Nanobody design against a PVC group single-stranded DNA-binding protein

The target was a single-stranded DNA-binding protein from the PVC group: MASFNRVILMGNLTRDPDVRATGTTGMKVARLGIAVNERRKDRNGQIQDFPVFIDVDAWDKLAELCGQYLSKGRSILVEGRLQMDTWEKDGVRHQKLKVRASTIKFLPQGDRLNGGAPRQTAAESELGAAIAAPGAPAEPLENDPDNLPF

The starting nanobody, numbered sequentially along its chain, was: QVKLEESGGGLVQAGGSLRLSCAASERTLDTSSRAWFRQAPGAEREFVAVIAGLGGSTYYADSVKGRFTISRDNAKVTVYLQMNNLKREDTAVYFCAVALDGGDPDRLSDYDYWGQGTQVTVSS

In silico complex, binder last:
């Protein structure tokens, strides 16, 4: 039976990346939280932002680059697939969707809000051109300190 | 859909070597990871080695580190597992697998395609 699972999101980090090494292989994983805002009219006809919050996991080299170059507020474009984390705590089963990233493009930073023209470092330019990711999620039942990170 | 075919298995004496090959039916994406797993009779399938897509980093299970080497050809169609200094506990059916978006190397559900396996038997 055929299925298809792909997602493309553009949003801003809600926190700094959380980068860890797995205990089994030592491969790095980064967890990103992003907000994806939609502007639409509410029931009163006023334009409002309606955010979607979702976690993104990046693996191996992509995880390292995320930790090195991304921080809270940074815009990214991610392509990957939805993956369900499931775990049990105190007899209660929990589930949460996340994105396992295939690629992440680090979008231009909003440094102009600090009174300057937009800047792009050589590293950010190379990242924007060079990043192709293996993607991948962290094990949700392992030592995830948030358990339900936003 | 990618089809995977393992070859190179067989019977070998302890201390010997084998080289497994895993050919894909079509070129896999540069971002795909390729891995080897093994399953002994009555046991669960366990991780052996992975070569990550971008960058080509390799990772190994502790039980094979220093003895096994994973590699791939330049066209990323065939992946190899060189197995040296084989031990009786290495006896298993060896499977190759592809994770299209990478993933946790030790998590079976992160792999999208699997081969049918090749038997490796290490005699005393």
């Amino acid at each position: 039976m055929a299925s298809f699972n792909r997602v493309i999101l553009m949003g801003n980090l809600t926190r700094d990346p959380d980068v860890r090494a797995t205990g089994t292989t030592g491969m790095k994983v980064a967890r990103l939280g992003i907000a994806v805002n939609e502007r639409r009219k509410d029931r009163n006809g006023q334009i409002q932002d309606f955010p979607v919050f979702i976690d993104v996991d990046a693996w191996d080299k992509l995880a390292e680059l995320c930790g090195q170059y991304l921080s809270k507020g940074r815009s990214i474009l991610v392509e990957g697939r939805l993956q369900m984390d499931t775990w049990e705590k105190d007899g209660v089963r929990h589930q949460k969707l996340k994105v396992r990233a295939s690629t992440i493009k680090f979008l231009p930073q909003g440094d102009r809000l600090n009174g300057g023209a937009p800047r792009q470092t050589a590293a950010e330019s190379e990242l924007g051109a060079a990043i192709a990711a293996p993607g991948a999620p962290a094990e949700p039942l392992e030592n995830d300190p948030d358990n339900l990170p936003f | 859909q990618v089809k995977l075919e393992e070859s190179g298995g067989g019977l070998v004496q302890a201390g010997g070597s084998l080289r497994l090959s895993c050919a894909a039916s079509e070129r896999t994406l540069d971002t795909s990871s390729r891995a080897w797993f093994r399953q002994a009779p009555g046991a669960e399938r366990e991780f052996v080695a992975v070569i990550a897509g971008l960058g080509g980093s390799t990772y190994y299970a502790d039980s094979v580190k220093g003895r096994f080497t994973i590699s791939r050809d330049n066209a990323k169609v065939t992946v190899y597992l060189q197995m040296n200094n084989l031990k009786r506990e290495d006896t298993a059916v060896y499977f190759c697998a592809v994770a299209l978006d990478g993933g946790d190397p030790d998590r079976l559900s992160d792999y999208d395609y699997w081969g049918q396996g090749t038997q490796v038997t290490v005699s005393s």

All structures and binding outcomes described here were predicted by computation, and none has been measured.

The first trial made D104S in the binder's CDR3, where Asp104 rested against the target's Trp59. Predicted binding was much weaker, and the starting design remained the reference. The variant could not be placed reliably on the target, so no new contacts could be read. Serine is shorter and uncharged, which suggested that the aspartate's shape or charge mattered here.

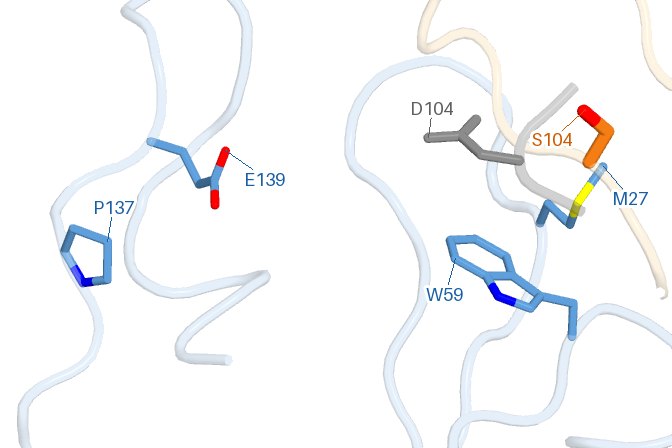
D104S near the target's Met27 and Trp59, with the old side chain in gray, the new one in orange and target residues in blue. Each close-up shows one of several predicted models, with close polar atoms joined by dashes; some don't hold up in repeat predictions, and the text doesn't count them.

Trial 2 made Y59R in CDR2. The binder's Tyr59 lay against the target's Thr25, Met27 and Asp60, and hydrogen-bonded to Asp60. Predicted binding was essentially unchanged, and the substitution was not kept. In a shifted pose, the arginine lay along target residues 25 to 27 and bonded to the Gly26 backbone. Nearby binder residues gained contacts, but the binder's Asp101 lost its salt bridge to the target's Arg6, so gains and losses may have cancelled.

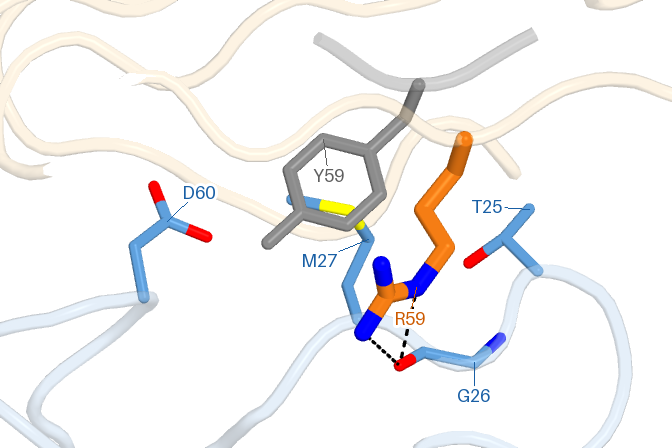
Y59R beside the target's Thr25, Gly26, Met27 and Asp60.

Trial 3 combined L100M, D104E and D112N in CDR3. Leu100 grazed the target's Arg81, Asp112 formed a salt bridge with it, and Asp104 contacted the target's Trp59. The set was computed to be strongly unfavorable and was dropped. No dependable pose emerged. Neutralizing Asp112 and lengthening Asp104 were both plausible causes, but their effects could not be separated.

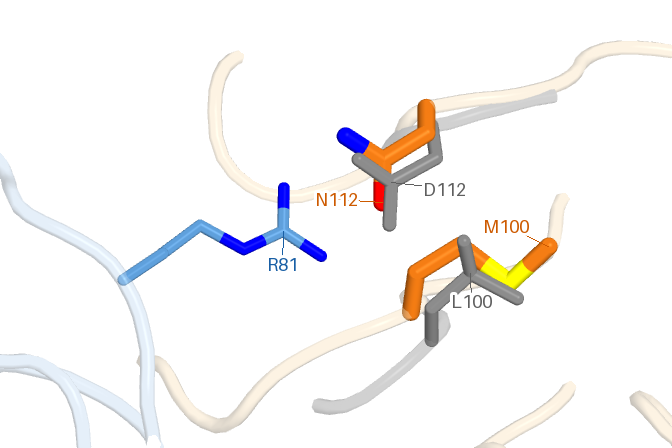
L100M and D112N near the target's Arg81, with the variant laid onto the earlier pose.

Trial 4 made A52T in CDR2, where the alanine only brushed the target's Asp60. This was predicted to improve binding, and the variant became the reference. Thr52 sat against Asp60 and hydrogen-bonded to it, while the binder's Leu54 gained contact with Lys61 and Leu62 in the adjoining target helix. The likely benefit was a hydroxyl within reach of the carboxylate, on a side chain small enough to fit.

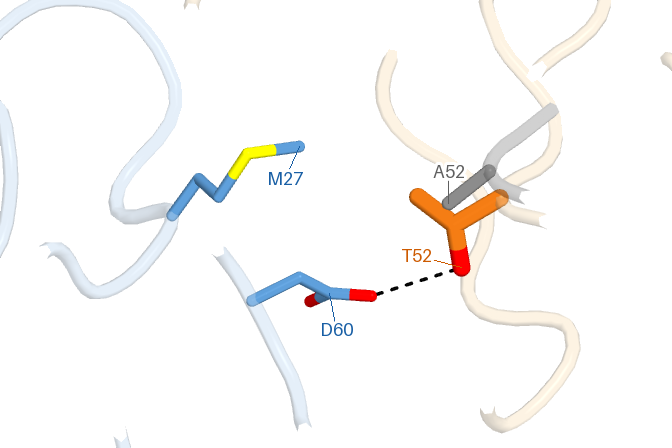
A52T beside the target's Met27 and Asp60.

Trial 5 brought together S57K in CDR2 with G103L and D110E in CDR3. Ser57 lightly touched the target's Asp60, and Gly103 skimmed its Met27, Trp59 and Arg100. Asp110 hydrogen-bonded to the target's Gln83 and formed a salt bridge with Arg100. The predicted effect was strongly negative, so the reference stood. The complex was too uncertain to interpret. Every substitution added bulk, and crowding was possible, particularly at a glycine so close to the target.

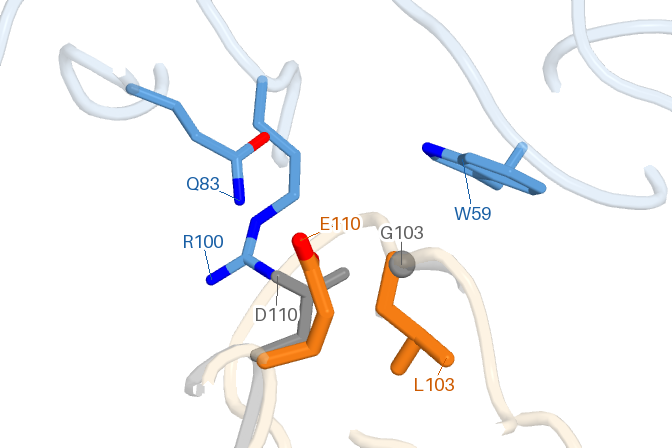
D110E and G103L near the target's Trp59, Gln83 and Arg100, with the variant laid onto the earlier pose.

Trial 6 made D106E in CDR3, where the aspartate only just reached the target's Thr24. Predicted binding stayed about level, and the substitution was not adopted. The longer glutamate lay against the target's Thr24 and Thr25, but the pose moved and the binder's Leu54 left the target's Leu62. One contact seemed to have been traded for another.

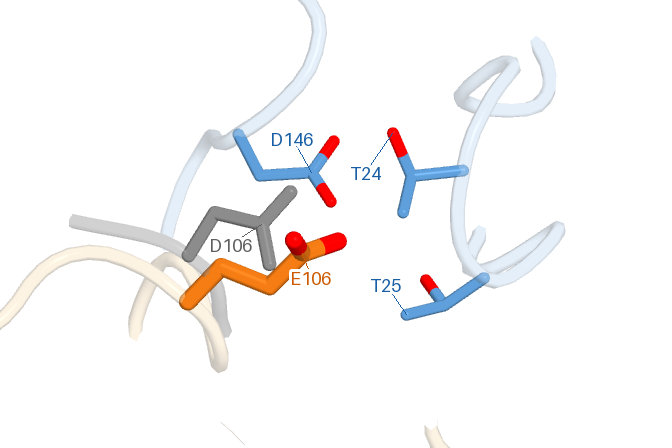
D106E beside the target's Thr24 and Thr25.

Trial 7 paired D106E with L29D in CDR1 and G53F in CDR2. Neither Leu29 nor Gly53 had a steady target contact, and Asp106 again just reached the target's Thr24. Predicted binding was stronger, and all three were carried into the new reference. Glu106 now hydrogen-bonded to Thr24 as well as lying against Thr24 and Thr25. The binder's Asp101 settled against the target's Arg81, although Leu54 again lost the target's Leu62. Asp29 and Phe53 made no steady contacts. Because D106E alone had been neutral, one or both may have helped indirectly by shaping the loops.

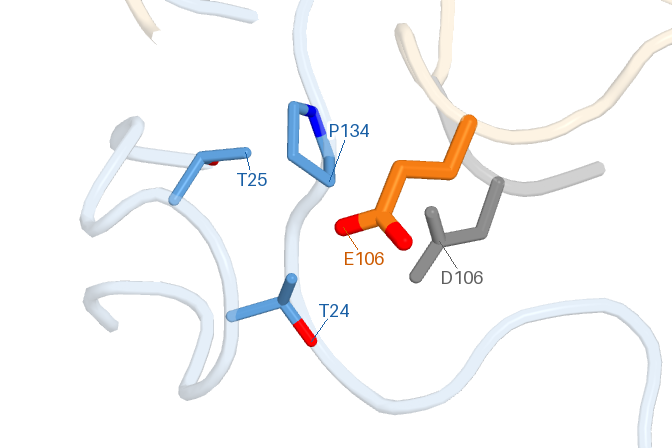
D106E with the target's Thr24, Thr25 and Pro134.

Trial 8 made G102R in CDR3, replacing a glycine that had marginal contact with the target's Arg100. The substitution was computed to be favorable and joined the reference. Arg102 lay against the target's Trp59, and in a shifted pose the binder's Asp101 gained a backbone hydrogen bond to Arg100. Arginine's long chain and flat, charged tip suit an aromatic ring, which probably contributed to the gain.

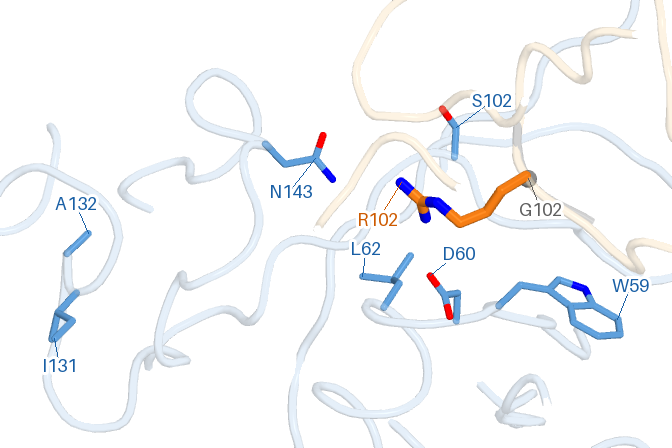
G102R among the target's Trp59, Asp60, Leu62 and Ser102.

Trial 9 combined T31D in CDR1 with D101N and D110E in CDR3. Thr31 grazed the target's Ser102 and Thr103. Asp101 formed salt bridges with the target's Arg6 and Arg81 and hydrogen bonds with Ser102 and Arg100, while Asp110 engaged Gln83 and Arg100. Together they were predicted to impair binding severely and were discarded. The pose moved, and Asp31 bonded to Ser102, but Asn101 kept only the backbone bond to Arg100. Glu110 retained its salt bridge and lost Gln83. Removing the charge between the target's arginines was a likely cost, though it was not tested alone.

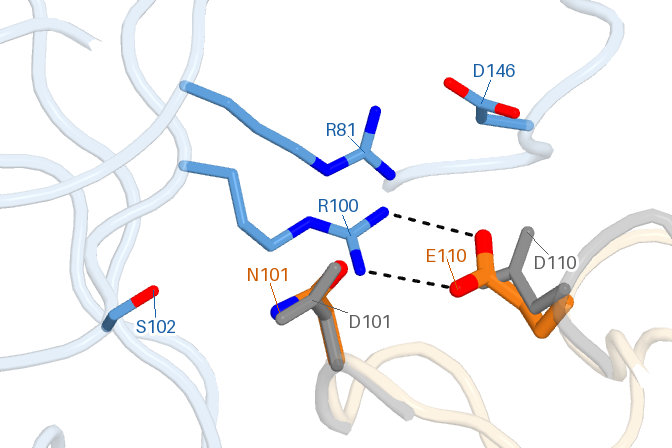
D101N and D110E near the target's Arg81, Arg100 and Ser102, with the old binder laid onto the new pose.

Trial 10 made L100P in CDR3, where the binder's leucine brushed the target's Arg81. Predicted binding was weaker, and the leucine stayed. Proline brushed Arg81 too, and the binder's Asp110 even gained a backbone hydrogen bond to the target's Arg100, so the contacts did not explain the result. Proline's restricted backbone may have suited the loop poorly.

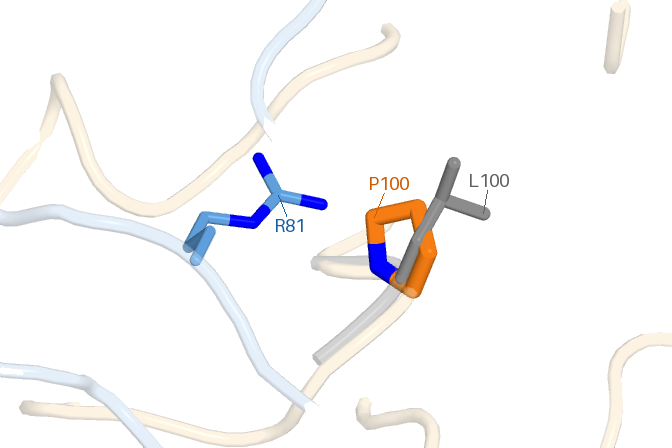
L100P beside the target's Arg81.

Trial 11 joined D30W in CDR1 to T52G and L54P in CDR2. Asp30 had no steady partner, Thr52 hydrogen-bonded to the target's Asp60, and Leu54 rested on the target's Lys61. The predicted effect was large and negative, leaving the reference in place. None of the new residues held a steady contact, and the binder's Arg102 left the target's Trp59 for a salt bridge with Asp60. That bridge apparently could not make up for the lost contacts.

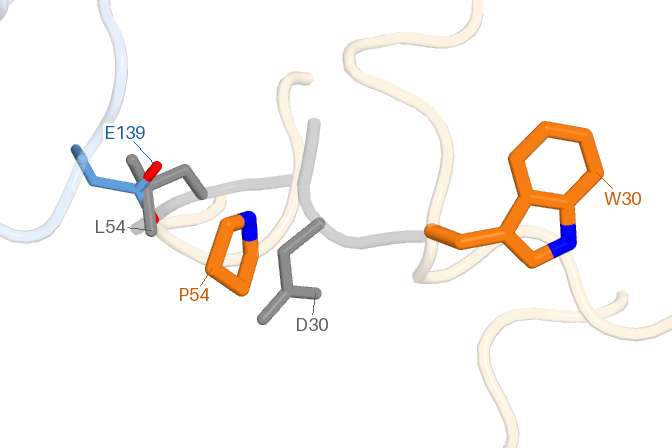
L54P and D30W with the target's Glu139, the old binder laid onto the new pose.

Trial 12 made D30N in CDR1 with G103L and D104W in CDR3. Asp30 lacked a steady contact, Gly103 skimmed the target's Met27, Trp59 and Arg100, and Asp104 lay against Trp59. This combination was computed to be highly unfavorable and was set aside. Its placement on the target was unreliable. Large neighboring side chains may have overfilled the space by Trp59, although even a small replacement for Asp104 had fared badly.

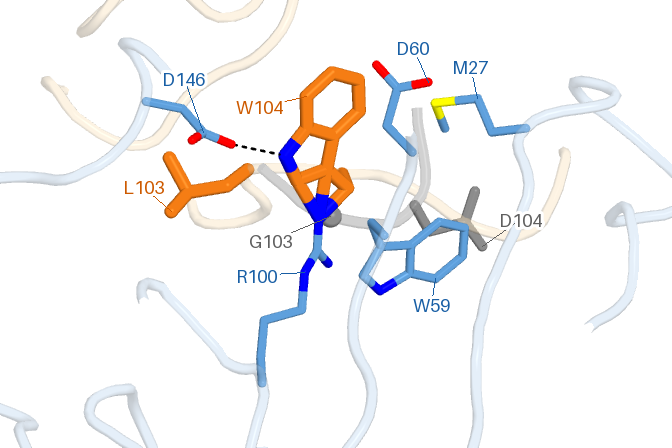
D104W and G103L near the target's Met27, Trp59, Asp60 and Arg100.

Trial 13 made T31R in CDR1, where the threonine lightly touched the target's Ser102 and Thr103. Predicted binding was far weaker, and Thr31 was retained. The arginine lay against Thr103, but the pose shifted and the binder's Leu54 lost the target's Lys61. Accommodating the long side chain may have displaced the binder from a better fit.

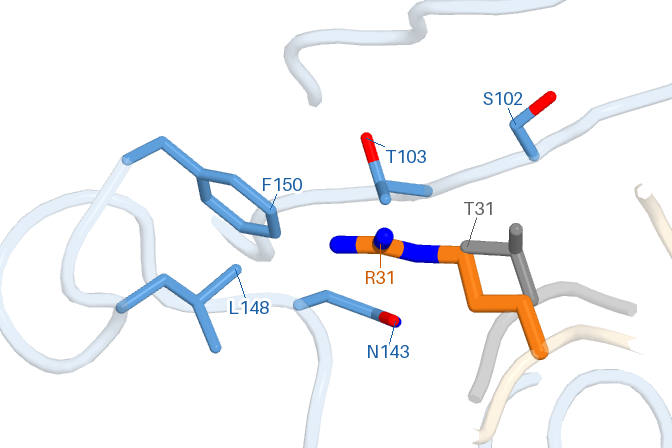
T31R beside the target's Ser102 and Thr103.

Trial 14 made D30E at a CDR1 position with no steady target contact. It had no appreciable effect on predicted binding, and the reference was unchanged. Glu30 found no steady partner either, as might be expected when the charge is preserved outside the main contact surface.

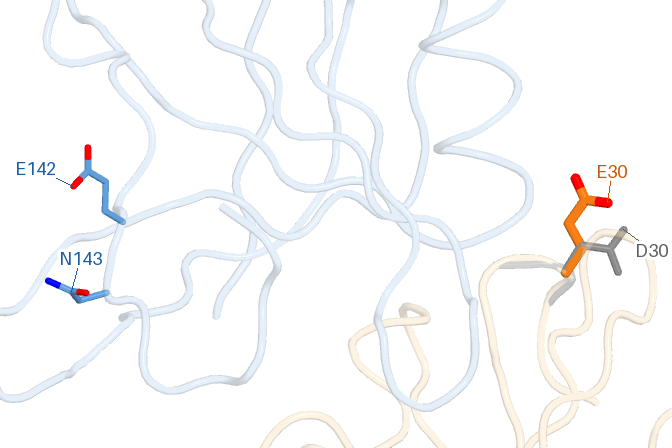
D30E with the target's Glu142 and Asn143.

Trial 15 combined D30W, S57I and R102K, one in each CDR. Asp30 had no steady contact, Ser57 by now hydrogen-bonded to the target's Asp60, and Arg102 lay against the target's Trp59. The set was predicted to impair binding greatly and was not kept. No trustworthy complex was obtained. Isoleucine lacks serine's hydroxyl and lysine lacks arginine's flat tip, but no single substitution could be blamed.

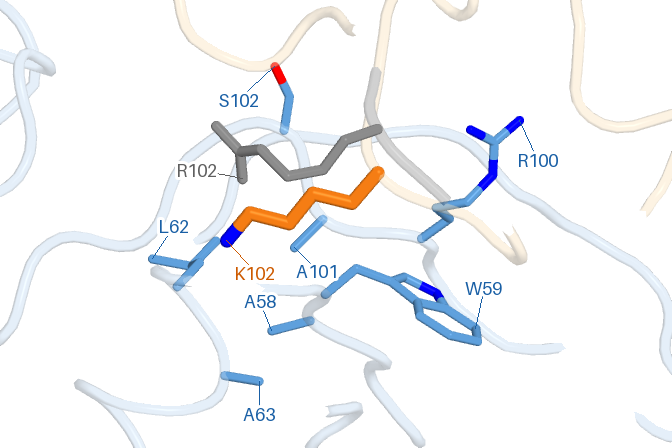
R102K near the target's Trp59, Leu62 and Arg100, with the variant laid onto the earlier pose.

Trial 16 made R102K, D104E and P105M in CDR3. All three original residues contacted the target's Trp59, and Pro105 also covered its Thr25 and Met27. Predicted binding was much weaker, so the reference held. The variant had no well-defined position on the target. With the charges preserved, the result suggested that this stretch also depended on side-chain shape or on proline's rigidity.

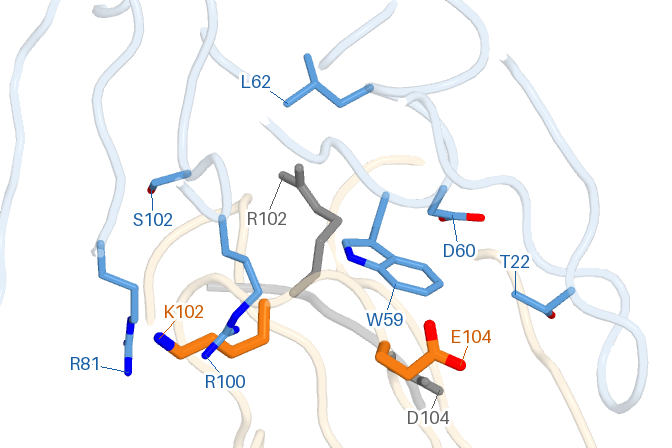
R102K and D104E near the target's Trp59, Asp60 and Arg100, with the variant laid onto the earlier pose.

Trial 17 made D104V, replacing the CDR3 aspartate that rested against the target's Trp59. The predicted effect was strongly negative, and the aspartate stayed. Valine still touched Trp59, and the binder's Arg102 gained a bond to the target's Ser102 backbone. However, the binder's Asp101 lost its backbone bond to the target's Arg100, Pro105 left Trp59, and Glu106 left Thr25. Taken with the other replacements, this suggested that Asp104 helped hold the loop in shape.

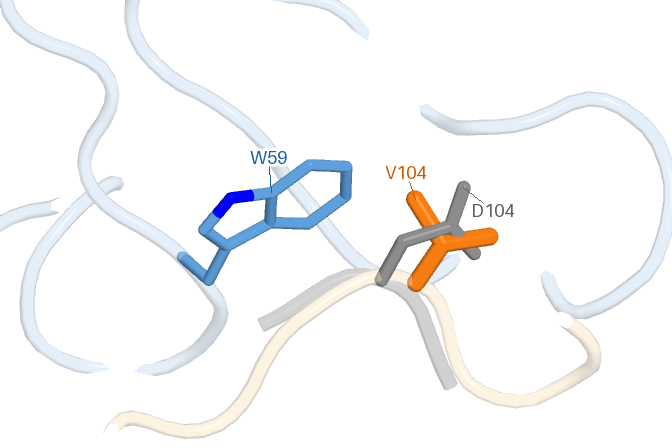
D104V beside the target's Trp59.

The best design overall was the one from trial 8, carrying L29D, A52T, G53F, G102R and D106E. Its interface was modelled with confidence, and its predicted binding was far stronger than that of the starting nanobody.

Its sequence was: QVKLEESGGGLVQAGGSLRLSCAASERTDDTSSRAWFRQAPGAEREFVAVITFLGGSTYYADSVKGRFTISRDNAKVTVYLQMNNLKREDTAVYFCAVALDRGDPERLSDYDYWGQGTQVTVSS

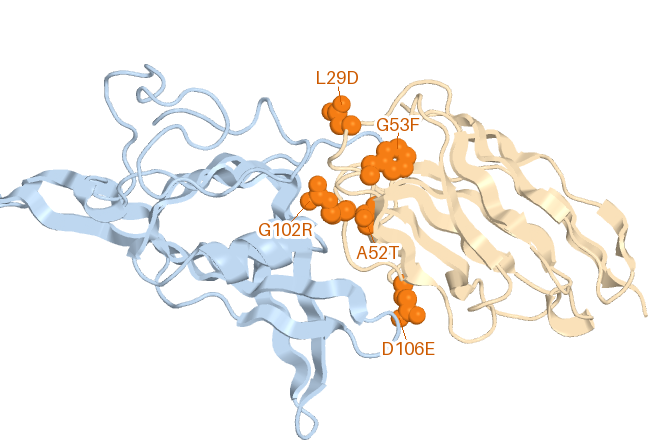
The whole final complex, with the target in pale blue, the binder in pale orange and side chains that differ from the start as orange spheres.

The predictions favored a CDR3 that met the target's basic residues with aspartates: Asp101 for Arg6 and Arg81, Asp112 for Arg81, and Asp110 for Arg100 and the nearby Gln83. These were changed only in combinations, so their individual importance remained an inference. Around the target's Trp59, the favored binder sequence was Arg102, Gly103, Asp104 and Pro105, with the clearest evidence for Arg102 and Asp104. The target's Asp60 was served by CDR2 hydroxyls from Thr52, Ser57 and Tyr59, although arginine was tolerated in place of the tyrosine. The binder's Leu54 supplied a nonpolar surface for the target's Lys61. Its Phe47, Tyr59, Pro105 and Glu106 covered the target loop around Thr25, with Glu106 favored only in the company of Asp29 and Phe53.

The predictions argued against replacing the binder's Asp104, or introducing proline at its position 100 or arginine at position 31. More tentatively, they disfavored adding bulk at Gly103, neutralizing or lengthening the CDR3 aspartates that paired with target arginines, and removing the CDR2 hydroxyls at positions 52 and 57.